# Mutating a nanobody against HypA

The starting design was a 119-residue nanobody modelled against the hydrogenase maturation factor HypA from Caldimicrobium thiodismutans.

Target sequence: MHEYSLFLSLLKTIEEYLKPYEKPKISKVILSIGIYSGVDLEYLDEVIRNFKVGTLLEEAEIIFEREPLRVQCFQCGKIGEPTIQSASCPFCGSFDTKIIGGFDFILRTLEIEDEEGSPN

Starting nanobody: QVQLVESGGGLVQAGGSLRLSCAASGYTDGINWMGWYRQAPGKERELVAGIRSGVDVIYYADSVKGRFTISRDNAKNTVYLQMNSLKPEDTAVYYCAAARLYSDEDPYWGQGTQVTVSS

The predicted pose of the binder on its target:
Amino acid sequence: MHEYSLFLSLLKTIEEYLKPYEKPKISKVILSIGIYSGVDLEYLDEVIRNFKVGTLLEEAEIIFEREPLRVQCFQCGKIGEPTIQSASCPFCGSFDTKIIGGFDFILRTLEIEDEEGSPN
Amino acid sequence: QVQLVESGGGLVQAGGSLRLSCAASGYTDGINWMGWYRQAPGKERELVAGIRSGVDVIYYADSVKGRFTISRDNAKNTVYLQMNSLKPEDTAVYYCAAARLYSDEDPYWGQGTQVTVSS
């Protein structure tokens, strides 16, 4: 299952990022979910709730942030949400655009309860 | 070298809010942690909040959790401390710090900004 594999990958990523910490306790996790990432947010939430027991995430608050598709227009310079039918600029109609958001699943924030990993 | 400049301190009534800013400049390559310490008269300096770059790994001291929020703006090399529901016990000089974690290098410190919370 795609969302279960995402959960396992998320755990592995968190463990690697927190490896320098001896006994990290995570209080909050913020995940960014692109609208075109292919991630079913409701199913991912269910997977996390069902499988987080016994992991680093057991007592963590999990927050999901939806990220819309966004393009940067090289004709007019503006950033906006394109129409459903195309990645064209919503302001001037130019197709000379670059997609800058909406396709990713990203671990954005880990809030921890201890000061390990801080300077002296 | 790295220079840290704090701003946003001042006098505020209990229950009020302040937003501290700390801008880093100079040779900032490899700086991967920034945070706020505070020191009240006659007390030791304490870590209030810290943020590690990459994924934002965030720490808060128990005494400020739920009231203070640390954030950063990577484009400006700036860290912020939003302080809400301030109490007289929050009165201190607040110092910004920056570090290259897991190096032998000592942290960089700002000059401090005074926060005074009156009852």

Residues are numbered sequentially along each chain, without an antibody numbering scheme. The nanobody's CDR2 lay alongside a target strand, with D56 hydrogen-bonded backbone to backbone with target R108 and L110, and I58 likewise with L110 and I112. Binder R52 and V55 reached Y17 on a target helix. The target's C-terminal tail, around P119, rested against binder W33 in CDR1 and A99, L101 and P107 in CDR3.

All structures and outcomes here were computed by structure prediction, and none was measured.

## D56V and Y102L

Against the starting design, D56V with Y102L likely lost on binding by a wide margin. Binder D56 had paired with the target strand and touched T109, while Y102 in CDR3 had rested on target P20. The candidate could not be placed reliably, so neither mutation could be singled out.

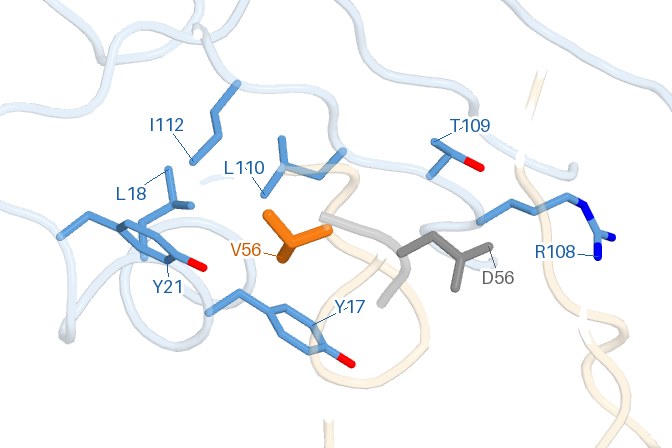
D56V near target R108, T109 and L110, with the old side chain in gray, the new one in orange and target residues in blue. The close-ups each come from a single predicted structure, whose polar contacts are dashed; only those that persist from model to model count as bonds in the text.

## G54F and Y102R

The predicted consequence of G54F with Y102R was greatly weakened binding. Binder G54 in CDR2 had only grazed target Y17, and Y102 had covered target P20. No dependable complex emerged. Phenylalanine may have restricted a turn that needed glycine's flexibility, or arginine may have been a poor partner for the proline ring.

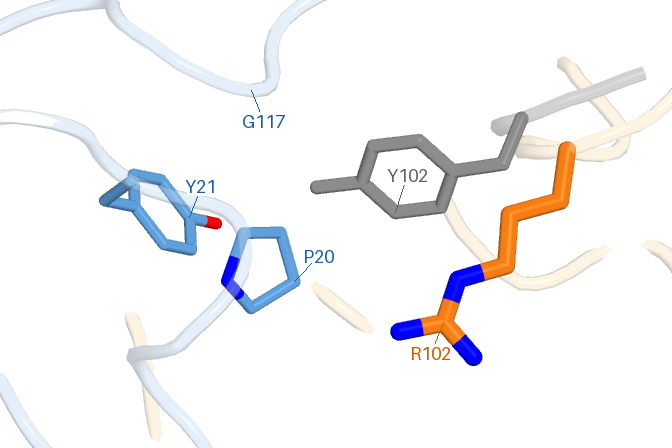
Y102R superimposed on the earlier pose, with target P20, Y21 and G117.

## W33S and V55L

Predicted affinity after W33S and V55L was sharply reduced. Binder W33 had supported target S118 and P119, and V55 had nestled among target Y17, L107, T109 and L110. Serine removed a broad aromatic surface and leucine added bulk, but the candidate's placement was too uncertain to show which mattered.

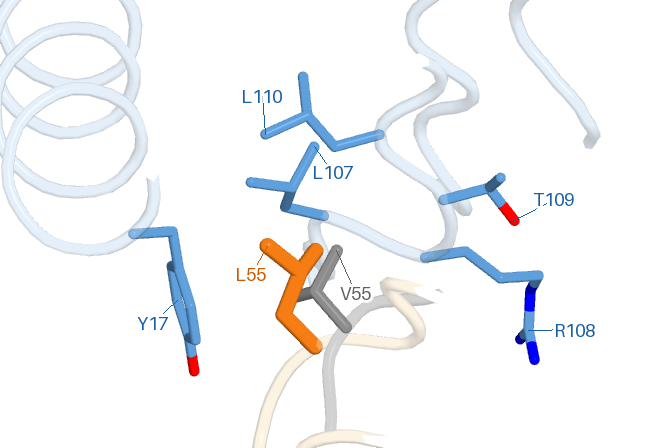
V55L beside target Y17, L107, T109 and L110.

## W33L and P107A

In silico, the affinity of the W33L and P107A candidate declined steeply relative to the starting design. Both original binder residues had touched target P119. No convincing arrangement was found, possibly because shrinking both side chains left the target's tail unsupported.

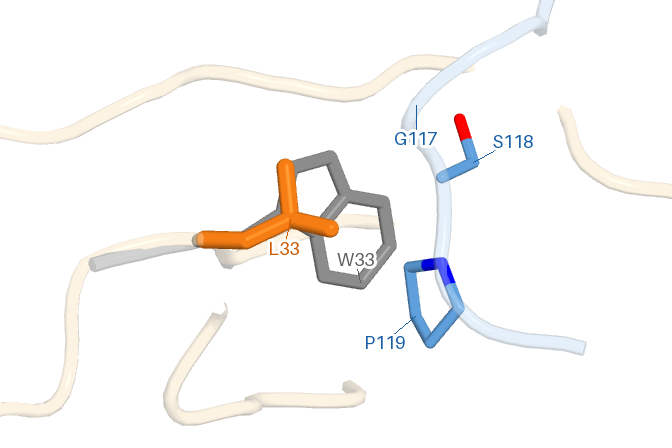
W33L overlaid on the earlier pose, with target G117, S118 and P119.

## V55P and A99K

Following V55P and A99K, the modelled complex showed improved binding. In CDR2, P55 kept target Y17 and L107 while exchanging T109 and L110 for R108. In CDR3, where alanine had simply touched target P119, K99 formed hydrogen bonds to that residue's backbone and to S118. Binder Y59 also gained a hydrogen bond to the target's E115 backbone, although binder P107 left P119.

Proline may have stiffened the CDR2 turn, and lysine's long, amine-tipped chain may have secured the tail. Their contributions could not be separated, and both were carried forward.

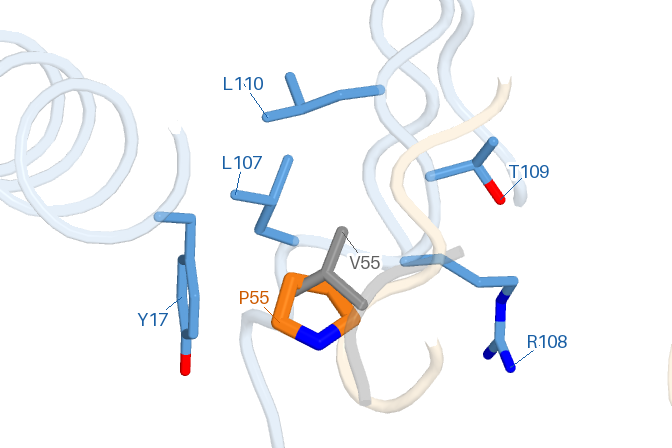
V55P among target Y17, L107, R108, T109 and L110.

## P55R and Y59M

On balance, P55R with Y59M was a large predicted loss for binding. Binder P55 had sat against target Y17, L107 and R108, while Y59 in CDR2 had lain along target I112, E113 and E115 and bonded to the E115 backbone. The candidate found no trustworthy position. Both mutations replaced rings with flexible chains, and one put a positive charge near target R108.

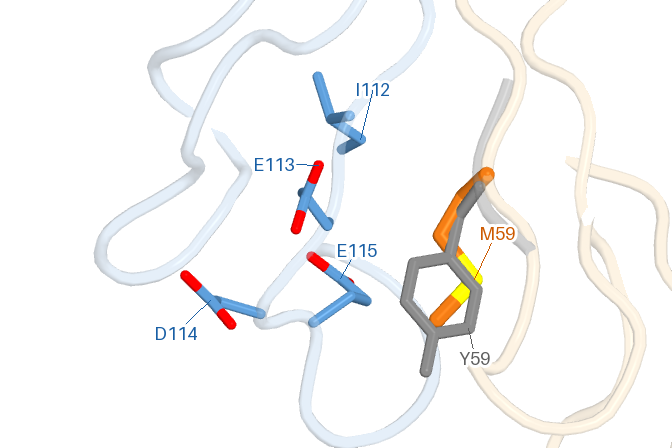
Y59M superimposed on the earlier pose, with target I112, E113, D114 and E115.

## Y59F

Against the best design so far, Y59F likely won on binding. Removing the hydroxyl cost the hydrogen bond to target E115, but the ring kept I112 and E113 and now met D114 and G117. This single mutation suggested that the hydrogen bond was dispensable and that a plain aromatic ring fitted the start of the tail better. F59 was retained.

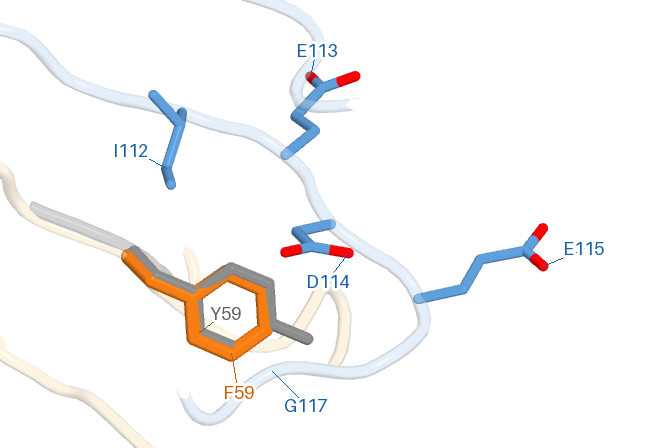
Y59F beside target I112, E113, D114, E115 and G117.

## F59L and Y102H

The expected consequence of F59L with Y102H was much weaker binding. Binder L59 kept target I112, D114 and G117 but lost E113. H102 still touched target P20, yet lacked the backbone hydrogen bond that Y102 had by then formed with target N120. Either smaller side chain might have loosened the hold on the tail.

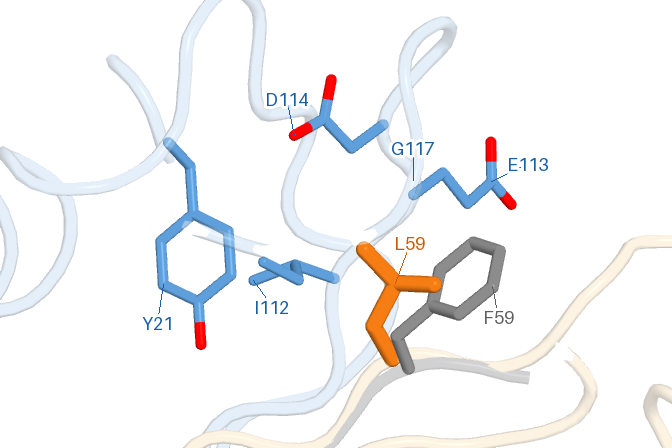
F59L near target Y21, I112, E113, D114 and G117.

## R52F and I58V

Modelled affinity after R52F and I58V was greatly reduced. In CDR2, F52 still touched target Y17 but could not reproduce arginine's hydrogen bond to its backbone. V58 preserved the strand pairing with target L110 and I112, while its side chain contacted E111 instead of T109. A rigid ring at 52 or a shorter chain at 58 may have fitted poorly, though these modest contact changes did not explain so large a drop.

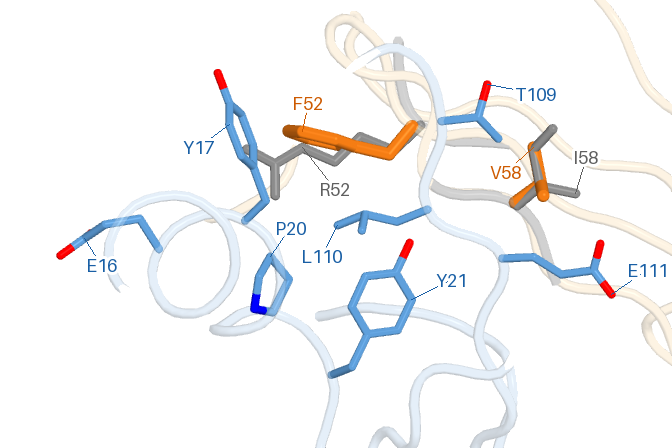
R52F and I58V with target Y17, T109, L110 and E111.

## W33F and P55M

In silico, the W33F and P55M candidate fell far below the best design so far in affinity. Binder F33 kept target P119, and M55 extended beyond Y17 and L107 to R108, T109 and L110. Binder R52 gained target Y21 and V57 gained Y17, but K99 lost its hydrogen bond to target S118 and L101 left N120. Broader contact around CDR2 apparently could not make up for losing proline's rigidity or tryptophan's larger face.

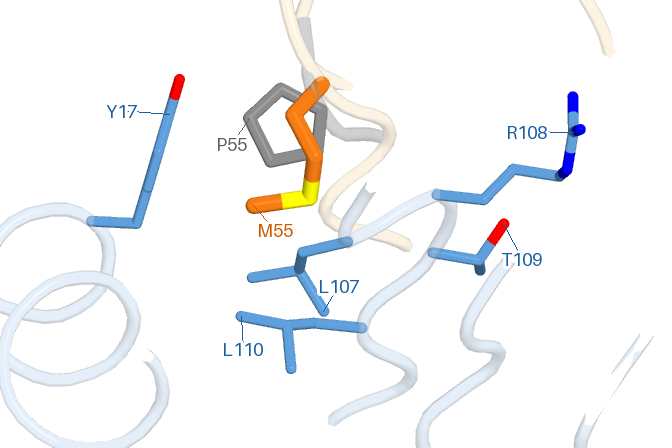
P55M against target Y17, L107, R108, T109 and L110.

## P55W and F59I

Following P55W and F59I, the predicted complex showed severely impaired binding. Binder P55 had fitted against target Y17 and L107, and F59 against I112, E113, D114 and G117. With no reliable model of the new interface, crowding by tryptophan and loss of the flat ring at 59 were both plausible causes.

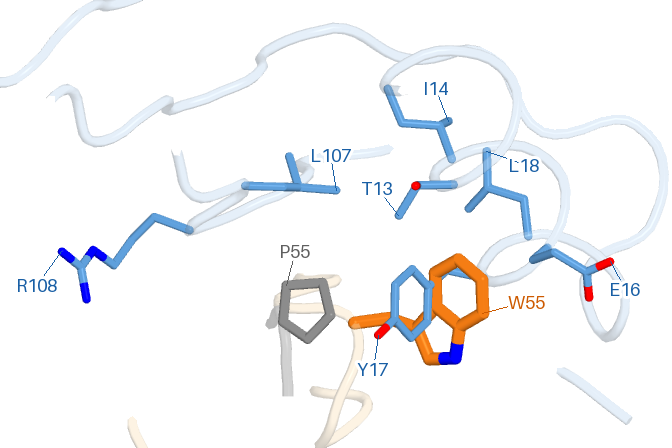
P55W overlaid on the earlier pose, with target Y17, L18, L107 and R108.

## F59L

Taken alone, F59L was a large predicted loss for binding. Leucine kept target I112 and D114 and gained Y21, but gave up E113 and G117. Binder I58 also lost target T109, K99 its hydrogen bond to S118, and L101 its contact with N120. Hydrophobicity alone therefore seemed insufficient at 59, where an aromatic ring may have helped position the tail. This mutation could also have accounted for the earlier decline with Y102H.

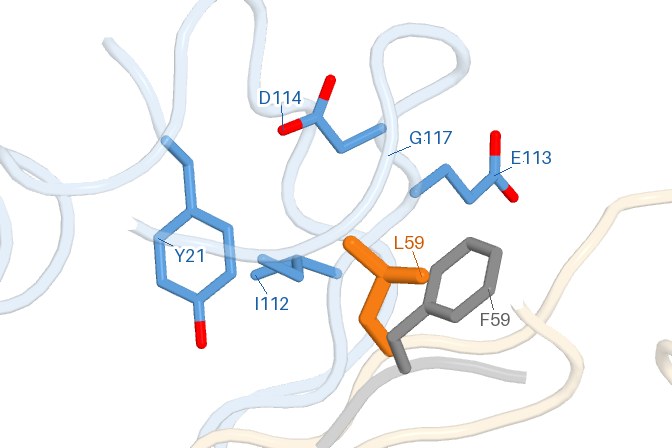
F59L with target Y21, I112, E113, D114 and G117.

## R52L and I58L

Against the best design so far, R52L with I58L likely came out ahead on binding. Binder L52 gave up target Y17, including the backbone hydrogen bond, and settled against Y21. L58 kept isoleucine's contact with target T109 and its strand pairing with L110 and I112. Binder K99 lost its hydrogen bond to target S118, and L101 lost N120.

Those same tail contacts had disappeared in poorer candidates, so they evidently did not decide the outcome. A medium-sized nonpolar side chain may have suited the ring of target Y21, but neither leucine was tested alone. Both were carried forward.

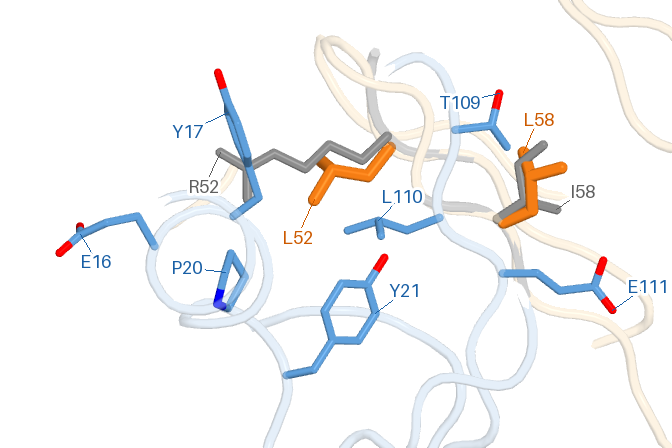
R52L and I58L with target Y17, Y21, T109, L110 and E111.

## L58D and K99V

The computed consequence of L58D with K99V was drastically weakened binding. Binder L58 had paired with the target strand, and K99 had touched target P119 and bonded to its backbone. The candidate's position was unresolved. Aspartate favors strands poorly and added negative charge near target E111, while valine lacked lysine's reach and amine.

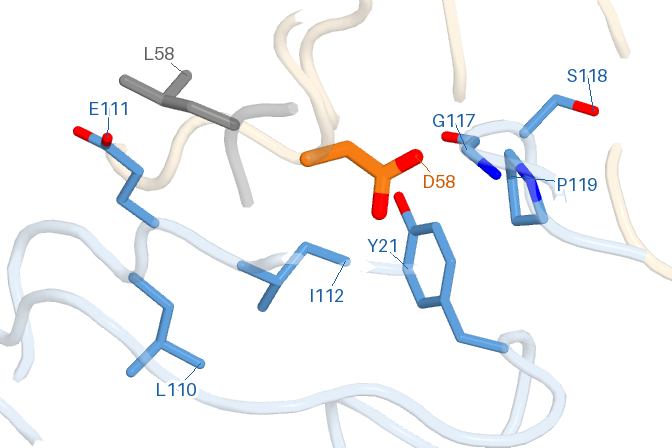
L58D superimposed on the earlier pose, with target L110, E111 and I112.

## G54F and V57T

Predicted affinity after G54F and V57T was much reduced. Despite its size, binder F54 only brushed target Y17, as glycine had. In CDR2, V57 had sat among target L18, Y21, L110 and I112, and threonine kept all but L18. Binder W33 also lost target S118. A hydroxyl may have been unwelcome in this nonpolar patch, although G54F, present in an earlier poor candidate too, could equally have been responsible.

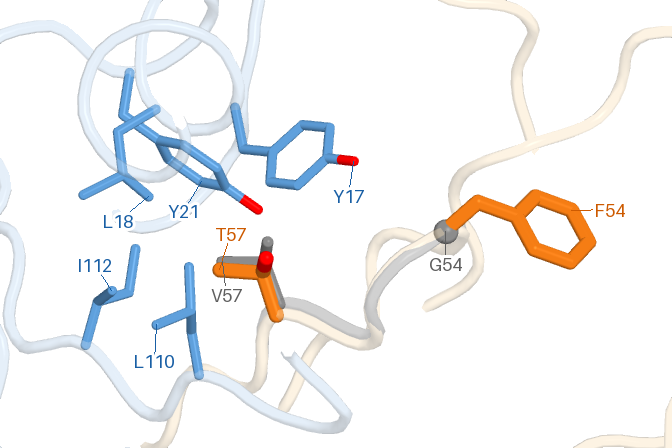
G54F and V57T with target Y17, L18, Y21, L110 and I112.

## D56A and K99T

In silico, the affinity of the D56A and K99T candidate dropped far below that of the best design so far. Binder D56 had paired with target R108 and L110, and K99 had held the target's P119 backbone. No credible complex was obtained. Alanine could in principle make the same backbone bonds, so aspartate's influence on the turn or lysine's reach may have been what was missing.

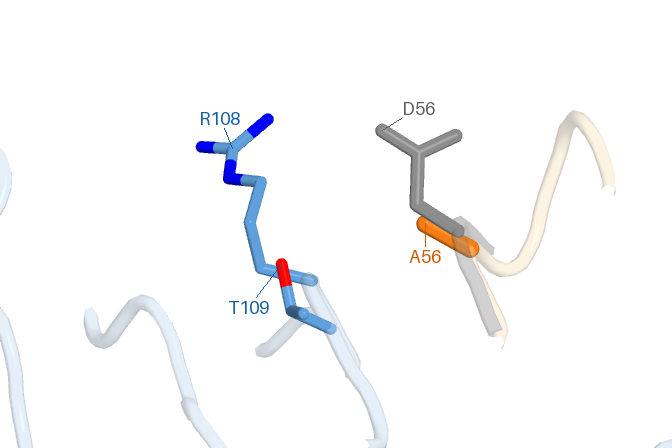
D56A overlaid on the earlier pose, with target R108 and T109.

## P55I and D56Y

Following P55I and D56Y, the modelled complex showed heavily impaired binding. The original binder pair had met target Y17, L107 and R108 and begun the strand pairing. The candidate could not be docked with any certainty, perhaps because replacing neighboring turn-favoring residues with bulkier ones reshaped CDR2.

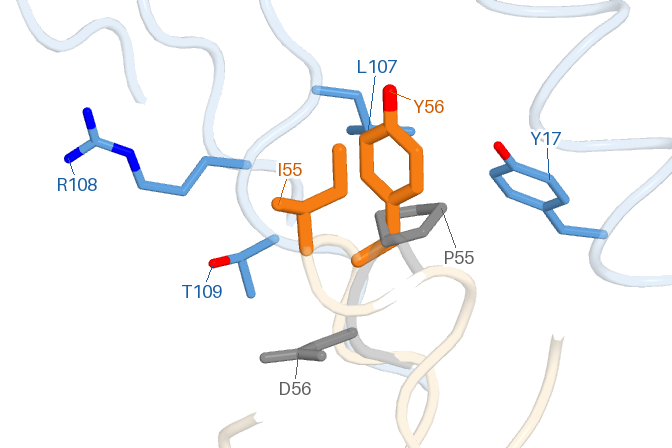
P55I and D56Y near target Y17, L107, R108 and T109.

## G54I and P55V

Taken together, G54I and P55V were a major predicted loss for binding. Binder G54 had skimmed target Y17, and P55 had touched Y17, L107 and R108, but neither replacement held a consistent contact. The nanobody shifted, and D56 lost its backbone bond to target R108. Valine had been accommodated beside glycine in the starting design, suggesting that isoleucine at 54, or the adjacent branched residues together, distorted the turn.

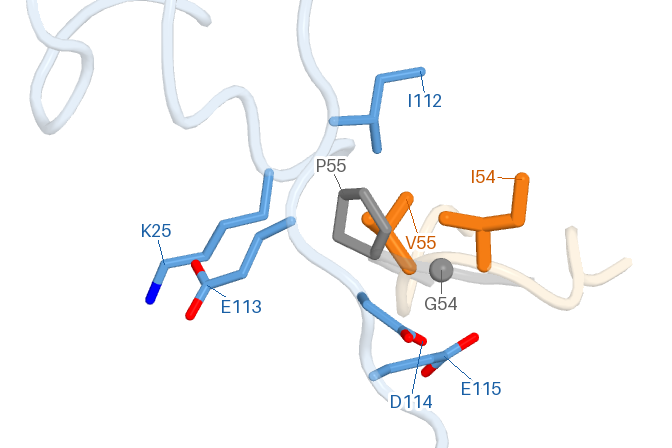
G54I and P55V with the old binder laid onto the new pose, near target K25, I112, E113, D114 and E115.

## L52Q and F59Y

Against the best design so far, L52Q with F59Y likely lost on binding. Binder Q52 kept leucine's contact with target Y21 and added hydrogen bonds to it and to the Y17 backbone. Where F59 had by then touched only target G117, Y59 also reached I112 and D114 and bonded to the D114 backbone. Binder Y37, in the framework, and K99 gained hydrogen bonds to target S118, and L101 regained N120.

The richer contacts did not explain the decline. One possibility was that the new hydrogen bonds failed to repay the cost of stripping water from polar groups, consistent with the earlier result for Y59F.

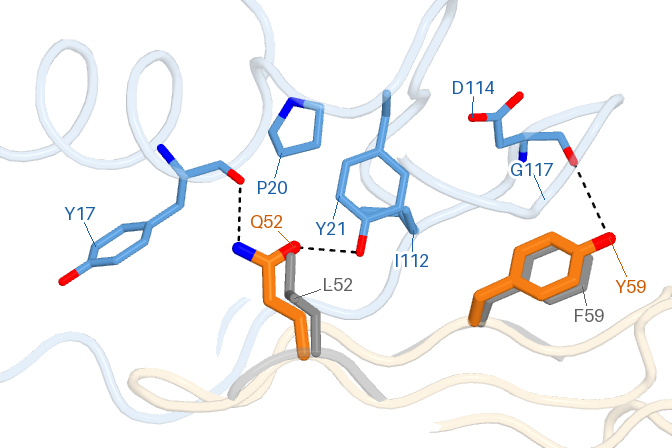
L52Q and F59Y with target Y17, Y21, I112, D114 and G117.

## The resulting design

The best design overall carried R52L, V55P, I58L, Y59F and A99K. It was predicted to bind far better than the starting nanobody, and its interface was modelled with confidence.

Final sequence: QVQLVESGGGLVQAGGSLRLSCAASGYTDGINWMGWYRQAPGKERELVAGILSGPDVLFYADSVKGRFTISRDNAKNTVYLQMNSLKPEDTAVYYCAAKRLYSDEDPYWGQGTQVTVSS

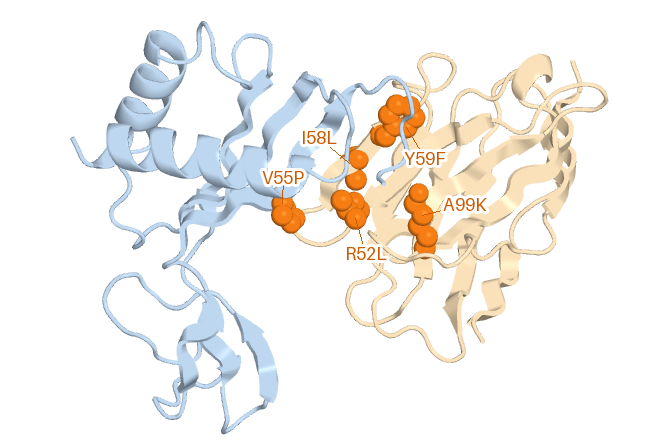
The final complex, with the target in pale blue, the binder in pale orange and the side chains that differ from the start as orange spheres.

## What HypA asks of a binder

The predictions favored a CDR2 that paired backbone to backbone with target R108, L110 and I112 through binder D56 and L58, entered through a compact turn of G54 and P55. They favored moderate nonpolar side chains beside it, with binder L52 against target Y21 and V57 among L18, Y21, L110 and I112. Binder framework residues bordered this site, with Y60 against target E111 and K65 forming a salt bridge with E113.

Along the target's tail, the best model placed binder F59 against G117, and W33, L101 and the long hydrogen-bond donor K99 around P119, while Y102 covered target P20. The preference for phenylalanine at 59, over both tyrosine and leucine, was the only one established by single mutations.

The other lessons rested on paired mutations and were less certain. The predictions argued against bulk at binder 54 and 55, replacing D56 or Y102, polar residues at 57 and 58, and smaller side chains at 33 or 99. They generally favored a well-shaped nonpolar fit over extra contacts or hydrogen bonds added for their own sake.